# An antibody Fv against a bacterial helix-turn-helix protein

The binder covers a patch of helices and connecting loops on a bacterial HTH cro/C1-type domain-containing protein. The surface runs from a cluster of arginines, across a histidine and two tyrosines, to a loop bearing a glutamate and another tyrosine.

Target: MSDDVVHNRIAVLRADRRVSRRGLAEALGVHYQTVGYLERGEYAPSLHLALRIARYFDVPVESVFSLEEFPRLT

Starting Fv: VH: QVQLVQSGAEVKKPGASVKVSCKASGYNVDDSAIHWVRQAPGQGLEWMGRIIFSLANTKYAPRLQDRVTMTRDTSTSTVYMELSSLRSEDTAVYYCARLYQSGREDYMYWGQGTTVTVSS VL: DVVMTQSPLSLPVTLGQPASISCKSSQSLVEDFGGNELNWFQQRPGQSPRRLIYEASKRSSGVPDRFSGSGSGTDFTLKISRVEAEDVGVYYCMQDLEVPWTFGQGTRLEIK

In silico complex, binder last:
């Protein structure tokens, strides 16, 4: 079993692409509040959804989700 | 398609607790949240909080967070709202509500409401 | 918390005439890169609330086209082009940009 927290960069990637939560939600077929839950770690995506999010942003899935904290910008 | 059916009316004494249920008809409840909103007689609407089904993650209105607890039972697609240390001002109709996306359409469903009366 | 202020609080209207309800928020309801997170609800006597408008101007499924929403930022309006008898009730604006969701005080629409 894993006790690790799953970190994500969804909000960062979404802002970089200048996409609203509603715009991302439409592309993923989820409610826009679910996007908020995802960004805050309040909802855990299925593997299928996680891969679709990575495909939407055109990055590897490990660039979106990680068991290790993402590097902070200074 | 989505229906929210709530438990029946309750009459309580001050200081007691009440637990209201809200059963969702729908197979894909894991990615959804159930919100609770109450309405005192002749008054407006007050958001109480919400619970996300999959992880039972909760967020409560700051005014109520010391008295409200929300839980869920995934096997019956049911959420529960418990309000403790009841006061007369907690007399209200309590509603559950859910947002739902189907394709590009955004839907909102409300339960029928549960009347809770707090009286001496 | 985002404060939502409605006016008028009481709105007597003659059947077949237009009605207009104003809602003002204490802060902008525009989501980053998106639209306005403002909803309008109708509550008929003895019933659960029913959402009429979401995202400031989008009608919910099954809502007659005599209902329209407009506005942006902090100022929003619900219009009913021709009031019908079944429109009697209380109308609420609500923001869902952030929790807690907050509602306006309500506007009671009555036929005079």
């Amino acid at each position: 079993m894993s006790d690790d927290v799953v970190h994500n960069r969804i909000a960062v990637l979404r802002a970089d692409r200048r996409v609203s939560r509603r715009g991302l939600a439409e592309a993923l077929g989820v409610h826009y509040q679910t996007v908020g839950y995802l960004e805050r770690g309040e909802y855990a995506p299925s593997l299928h959804l996680a891969l679709r999010i990575a495909r939407y942003f055109d990055v590897p899935v490990e660039s979106v989700f990680s068991l290790e904290e993402f590097p902070r910008l200074t | 398609q989505v229906q929210l059916v709530q438990s029946g009316a309750e009459v309580k004494k001050p200081g007691a607790s009440v637990k209201v249920s809200c059963k969702a008809s729908g197979y894909n409840v894991d990615d959804s949240a159930i919100h609770w909103v109450r309405q005192a007689p002749g008054q407006g609407l007050e958001w109480m909080g919400r619970i996300i089904f999959s992880l039972a993650n909760t967020k409560y209105a700051p005014r109520l967070q010391d008295r409200v607890t929300m839980t869920r039972d995934t096997s019956t697609s049911t959420v529960y709202m418990e309000l403790s240390s009841l006061r007369s001002e907690d007399t209200a109709v309590y509603y559950c509500a859910r947002l739902y996306q189907s394709g590009r359409e955004d839907y909102m469903y409300w339960g029928q409401g549960t009347t809770v009366t707090v009286s001496s | 918390d985002v404060v939502m202020t409605q006016s008028p609080l009481s709105l007597p209207v003659t059947l077949g005439q237009p009605a207009s309800i104003s809602c003002k928020s204490s802060q902008s309801l525009v989501e980053d890169f998106g639209g306005n997170e403002l909803n309008w609800f109708q509550q008929r006597p003895g019933q659960s609330p029913r959402r009429l408008i979401y995202e400031a101007s989008k009608r919910s499924s099954g809502v007659p086209d005599r209902f329209s929403g407009s506005g942006s930022g902090t100022d929003f309006t619900l219009k009913i082009s021709r009031v019908e008898a079944e429109d009697v009730g209380v109308y609420y604006c609500m923001q869902d940009l952030e929790v807690p969701w907050t509602f306006g005080q309500g506007t009671r629409l009555e036929i005079k």

All structures here are modeled, so every effect on binding is a prediction rather than a measurement. Numbering runs sequentially along each chain; binder residues are marked VH or VL, and unmarked residue numbers belong to the target.

## 1. VL p.Phe33Glu

With VL p.Phe33Glu, the binder's predicted hold on the target tightens. The phenylalanine in CDR-L1 lies against Ala15, Arg18, Val19 and Ser20. Glutamate instead forms salt bridges with Arg14, Arg21 and Arg22 and a hydrogen bond to the Arg21 backbone. An acid seems to suit this basic patch better than an aromatic ring, and the mutant becomes the current lead.

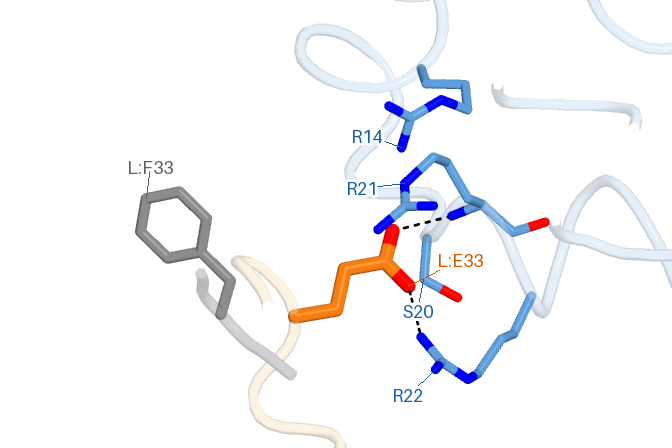
VL p.Phe33Glu, with the old side chain overlaid in gray, the new one in orange, and target Arg14, Ser20, Arg21 and Arg22 in blue. These views use one predicted model apiece and draw its polar contacts as dashes; the text follows the consensus of the predictions, so the two can differ.

## 2. VH p.Gly103Asn and VL p.Glu33Gln

The computed change in binding for VH p.Gly103Asn with VL p.Glu33Gln is a large decrease. No reliable pose emerges. Glutamine lacks the charge behind the arginine salt bridges, a plausible cause, but replacing the CDR-H3 glycine near Glu26 may also contribute.

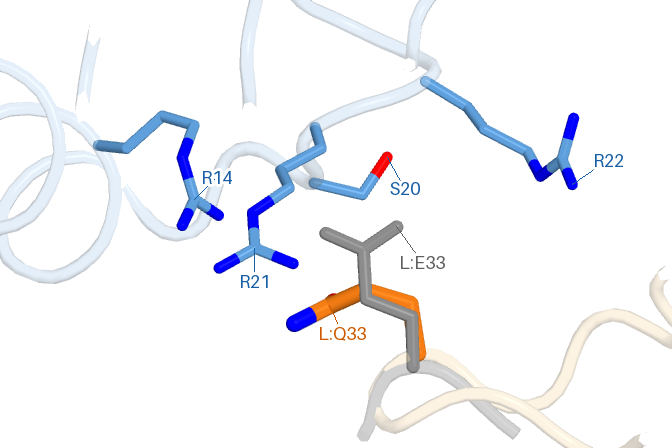
VL p.Glu33Gln beside target Arg14, Ser20, Arg21 and Arg22.

## 3. VH p.Ala33Trp

VH p.Ala33Trp brings predicted binding down relative to the current lead. This CDR-H1 alanine rests against Tyr37. The mutant cannot be placed with confidence, so it is only an inference that the indole is too bulky.

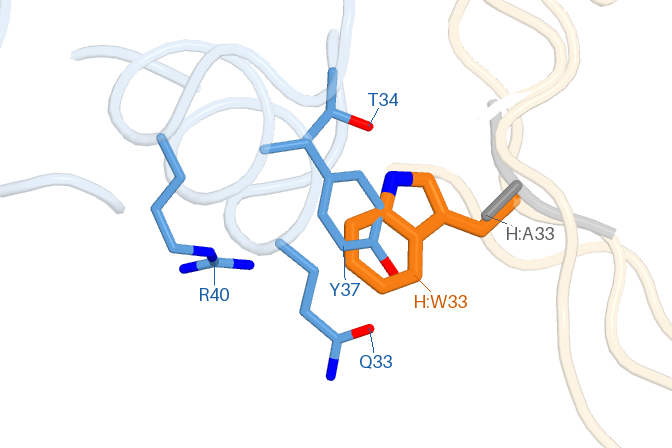
VH p.Ala33Trp superposed on the earlier pose, with target Gln33, Thr34, Tyr37 and Arg40.

## 4. VH p.Asp31Glu

The modeled affinity of VH p.Asp31Glu probably stays level with the current lead. Both acids hydrogen-bond to Thr34 through their own backbone in CDR-H1. Glutamate gives up the Val30 contact and the hydrogen bond to Tyr43 but reaches Leu49, apparently an even trade. Aspartate stays.

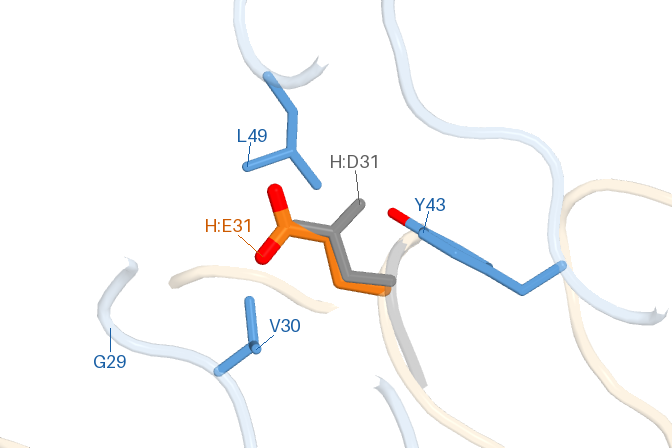
VH p.Asp31Glu among target Gly29, Val30, Tyr43 and Leu49.

## 5. VH p.Gly103Arg

Set against the current lead, the predicted affinity of VH p.Gly103Arg comes out behind. Glycine only grazes Glu26, and arginine does little more, brushing Glu26, Ala27 and Gly29. Meanwhile VH Arg104 loses its salt bridge to Glu26, and VH Asp31 its hydrogen bonds to Thr34 and Tyr43. The long side chain appears to unsettle existing contacts without replacing them.

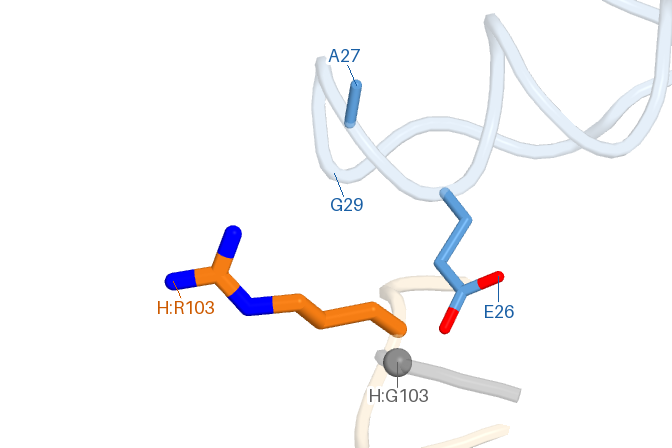
VH p.Gly103Arg near target Glu26, Ala27 and Gly29.

## 6. VH p.Asp31Arg and VL p.Glu37Asp

According to the prediction, VH p.Asp31Arg with VL p.Glu37Asp makes the binder far worse at holding the target. The first substitution puts a long cation where aspartate bonds to Tyr43. The second shortens an acid that reaches Arg22 and Tyr32. Either could be costly, and there is no trustworthy pose to inspect.

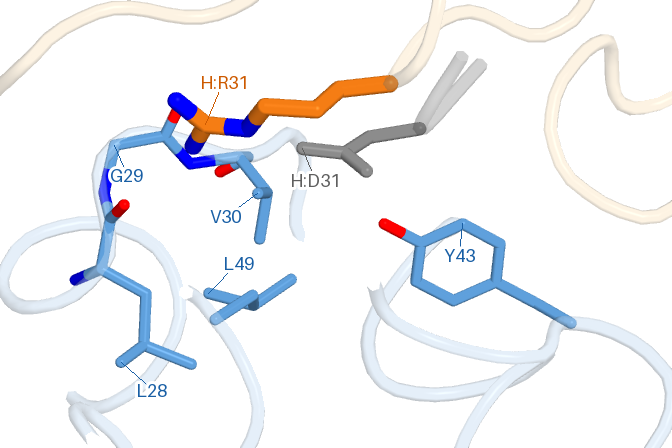
VH p.Asp31Arg superposed on the earlier pose, with target Leu28, Gly29, Val30, Tyr43 and Leu49.

## 7. VH p.Gly103Val and VL p.Glu33Ser

With VH p.Gly103Val and VL p.Glu33Ser, the modeled hold loosens sharply. The binding geometry is uncertain. Serine cannot form salt bridges with the arginines, and branched valine may restrict CDR-H3, but their effects cannot be separated.

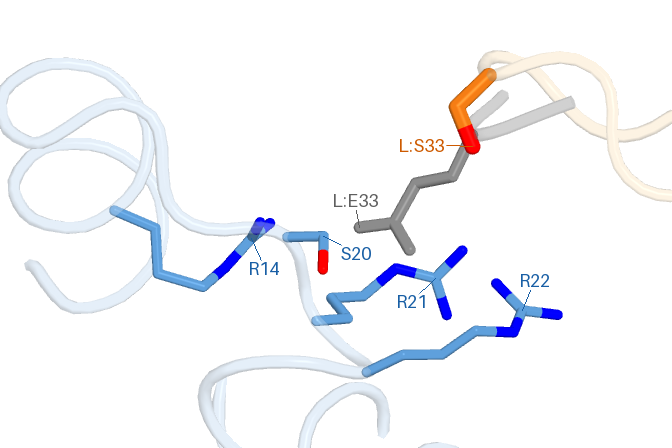
VL p.Glu33Ser superposed on the earlier pose, with target Arg14, Ser20, Arg21 and Arg22.

## 8. VH p.Leu55Asp and VL p.Glu33Asp

For VH p.Leu55Asp with VL p.Glu33Asp, the computed change in binding is an increase. In CDR-H2, leucine touches Glu42, Tyr43 and Ala44; aspartate keeps Tyr43 and hydrogen-bonds to the Ala44 backbone. The shorter VL acid retains the Arg22 salt bridge and the Arg21 backbone bond, though it loses its bridges to Arg14 and Arg21. VH Asp31 also gains hydrogen bonds to Ser46. The substitutions share the credit and both enter the current lead.

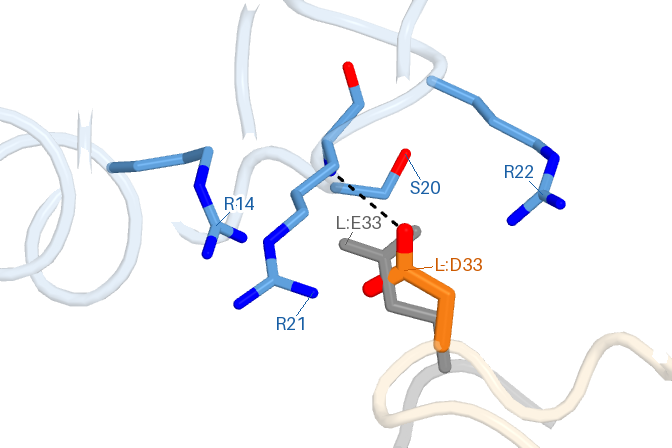
VL p.Glu33Asp beside target Arg14, Ser20, Arg21 and Arg22.

## 9. VH p.Asp55Ile

VH p.Asp55Ile sends predicted binding far below the current lead. Isoleucine contacts Tyr43 and Ser46, but its side chain cannot bond to the Ala44 backbone. VH Asp31 also trades Tyr43 and the Ser46 backbone for Val30 and Arg52. This suggests that a hydrogen-bond acceptor serves the target loop better than hydrophobic bulk.

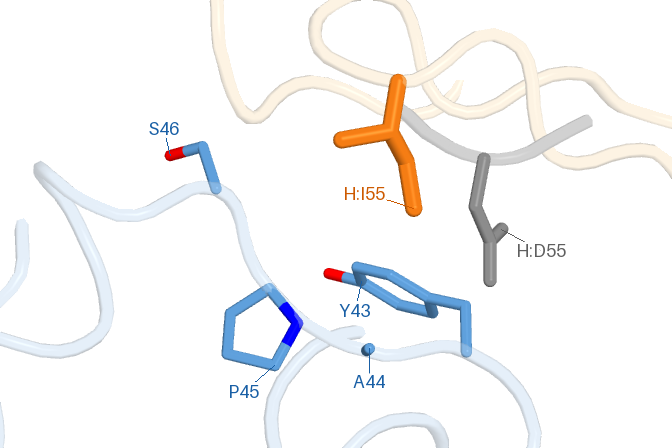
VH p.Asp55Ile alongside target Tyr43, Ala44, Pro45 and Ser46.

## 10. VH p.Leu99Phe

The expected affinity of VH p.Leu99Phe sinks far below that of the current lead. Leucine in CDR-H3 sits against His31. The larger, rigid ring may not fit there, although no dependable pose is available to show it.

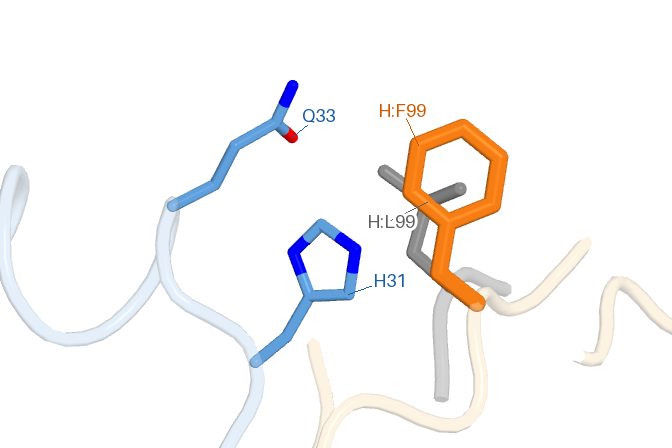
VH p.Leu99Phe superposed on the earlier pose, with target His31 and Gln33.

## 11. VL p.Glu31Asp

Against the current lead, the predicted affinity of VL p.Glu31Asp comes out ahead. Either acid pairs with Arg22, so the direct contact does not explain the gain. Nearby VL Asp33, however, adds packing against Arg21 and Arg22 and a bond to the Arg22 backbone, while VH Lys59 loses a salt bridge to Glu42. Perhaps the shorter side chain lets CDR-L1 settle closer. The substitution is kept.

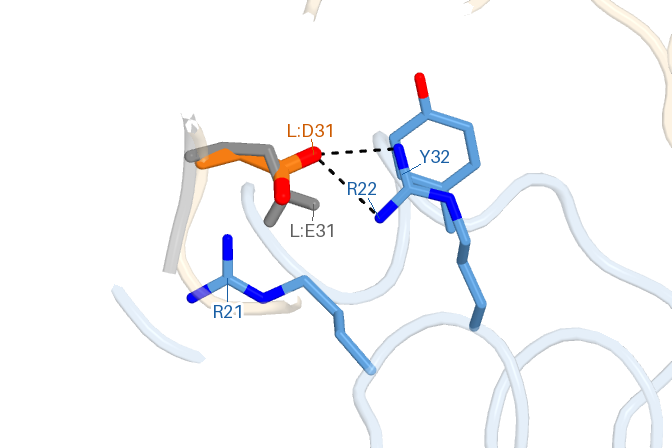
VL p.Glu31Asp with target Arg21, Arg22 and Tyr32.

## 12. VH p.Arg104Gly and VL p.Val99Glu

The prediction has VH p.Arg104Gly with VL p.Val99Glu making the binder better at holding the target. By now the arginine only skims Glu26, as does its replacement. In CDR-L3, valine has no consistent partner, whereas glutamate lies against Tyr37 and hydrogen-bonds to it, despite the like charge of nearby Glu42. VH Ala33 and VH Arg50 also gain contact with Tyr37. Enclosing that ring may be the benefit, but neither substitution is tested alone. Both are carried forward.

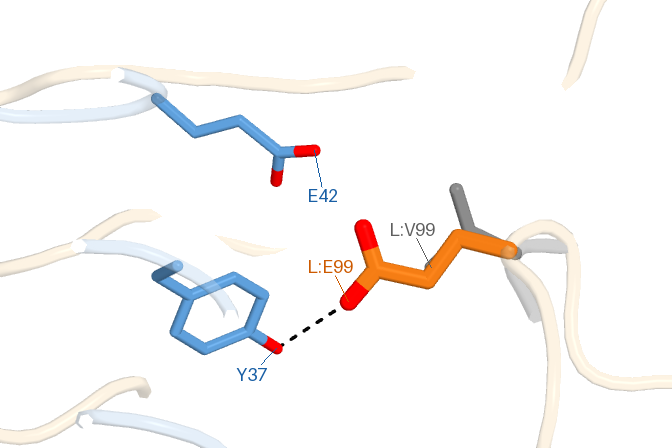
VL p.Val99Glu with target Tyr37 and Glu42.

## 13. VH p.Arg50Ser

With VH p.Arg50Ser, the predicted hold loosens. This CDR-H2 arginine leans on Tyr37 and pairs with Glu42; serine reaches neither. VH Lys59 picks up a salt bridge to Glu42 but also sits close to positively charged Arg40, and seems an inadequate replacement.

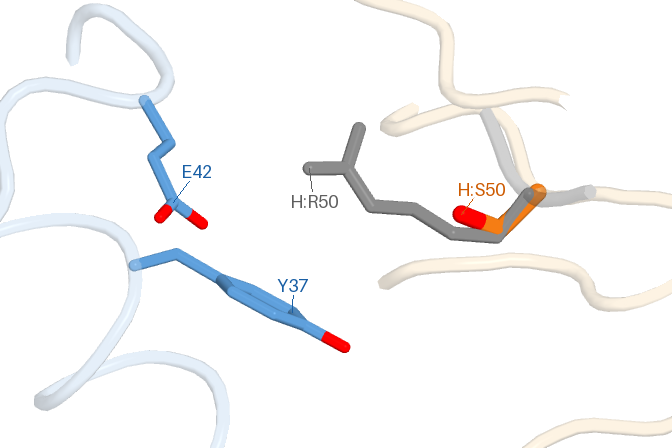
VH p.Arg50Ser with target Tyr37 and Glu42.

## 14. VH p.Ser54Pro and VL p.Asp33Ser

Computed binding decreases with VH p.Ser54Pro and VL p.Asp33Ser. Proline exchanges a hydrogen bond to the Ala44 backbone for contact with Tyr43. The new VL serine scarcely reaches Arg22, giving up the aspartate's salt bridge and bonds to the target backbone. Either loss could account for the result.

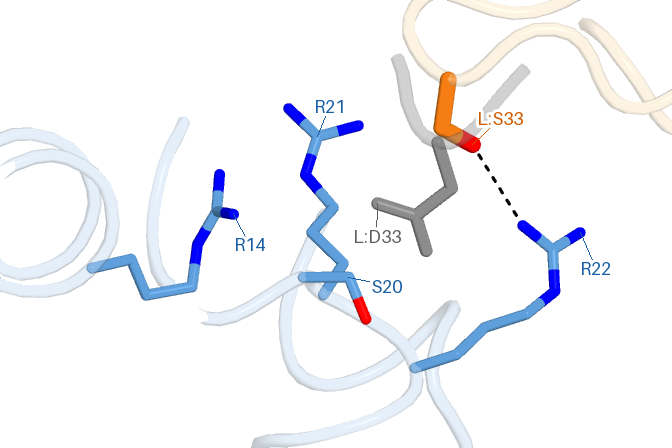
VL p.Asp33Ser beside target Arg14, Ser20, Arg21 and Arg22.

## 15. VH p.Gly104Leu

VH p.Gly104Leu leaves predicted binding flat relative to the current lead. Leucine makes fuller contact with Glu26 than glycine does, but the backbone of VH Gly103 loses its hydrogen bond to that residue. The effects may cancel, and glycine stays.

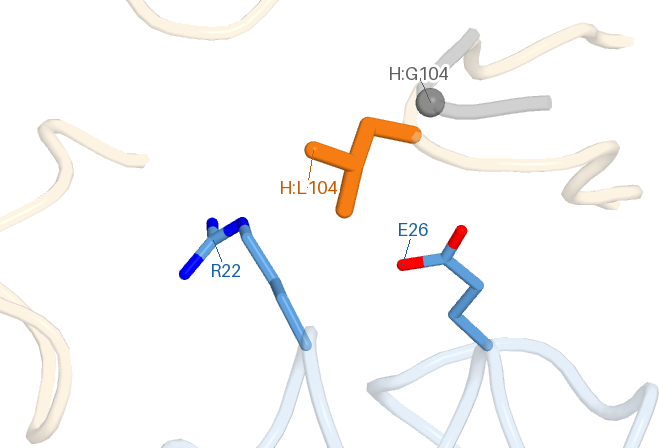
VH p.Gly104Leu near target Arg22 and Glu26.

## 16. VL p.Asp96Lys

The modeled affinity of VL p.Asp96Lys probably stays level with the current lead. The CDR-L3 aspartate hydrogen-bonds to Gln33. Lysine bonds to Tyr32 instead while VH His35 takes up Gln33, which may explain why the charge reversal is tolerated. It is not carried forward.

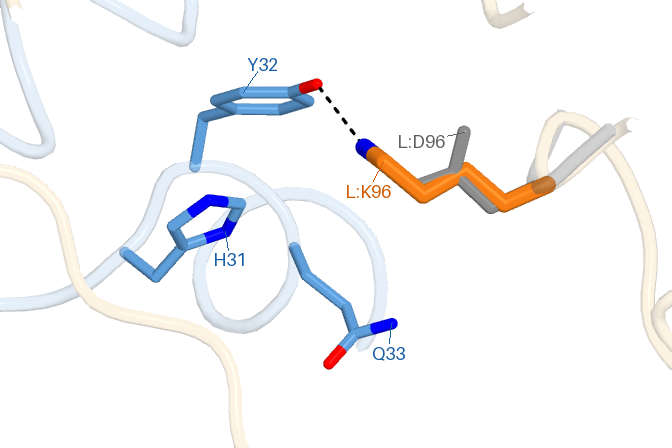
VL p.Asp96Lys with target His31, Tyr32 and Gln33.

## What this target wants from a binder

The best design is mutant 12, predicted to bind far better than the start. Relative to the starting Fv, it carries VH p.Leu55Asp, VH p.Arg104Gly, VL p.Glu31Asp, VL p.Phe33Asp and VL p.Val99Glu.

Final Fv: VH: QVQLVQSGAEVKKPGASVKVSCKASGYNVDDSAIHWVRQAPGQGLEWMGRIIFSDANTKYAPRLQDRVTMTRDTSTSTVYMELSSLRSEDTAVYYCARLYQSGGEDYMYWGQGTTVTVSS VL: DVVMTQSPLSLPVTLGQPASISCKSSQSLVDDDGGNELNWFQQRPGQSPRRLIYEASKRSSGVPDRFSGSGSGTDFTLKISRVEAEDVGVYYCMQDLEEPWTFGQGTRLEIK

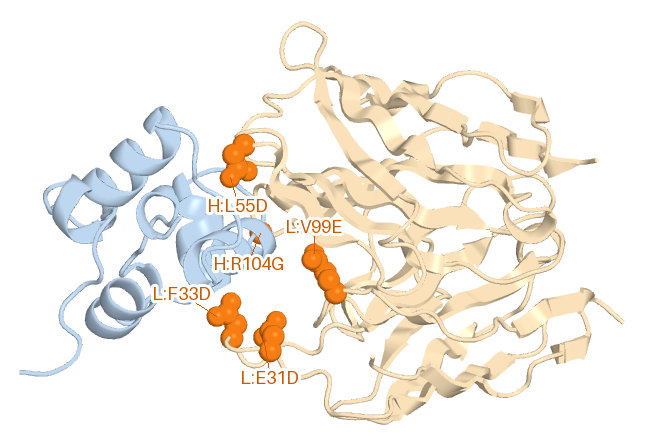
The final complex, with the target in pale blue, the binder in pale orange and side chains that differ from the start as orange spheres.

The predictions favor an acidic VL surface facing Arg21 and Arg22. Aspartates at VL positions 31 and 33 join VL Glu37 and VL Glu55 around Arg22, and VL Asp33 also grips the target backbone. Along the loop from Tyr43 to Ser46, they favor small hydrogen-bonding side chains: VH Asp55, VH Ser54 and VH Asp31, the last of which can also be glutamate. Between these regions, VH Ala33, VH Arg50 and VL Glu99 surround Tyr37, the arginine also pairs with Glu42, and VH Leu99 rests on His31.

The models argue against aromatic bulk at VH positions 33 and 99, isoleucine at VH 55, arginine at VH 103 and shortening VH Arg50 to serine. Every mutant that removes the acid at VL 33 also falls behind, though always alongside a second substitution. VH 104 and VL 96 appear more forgiving.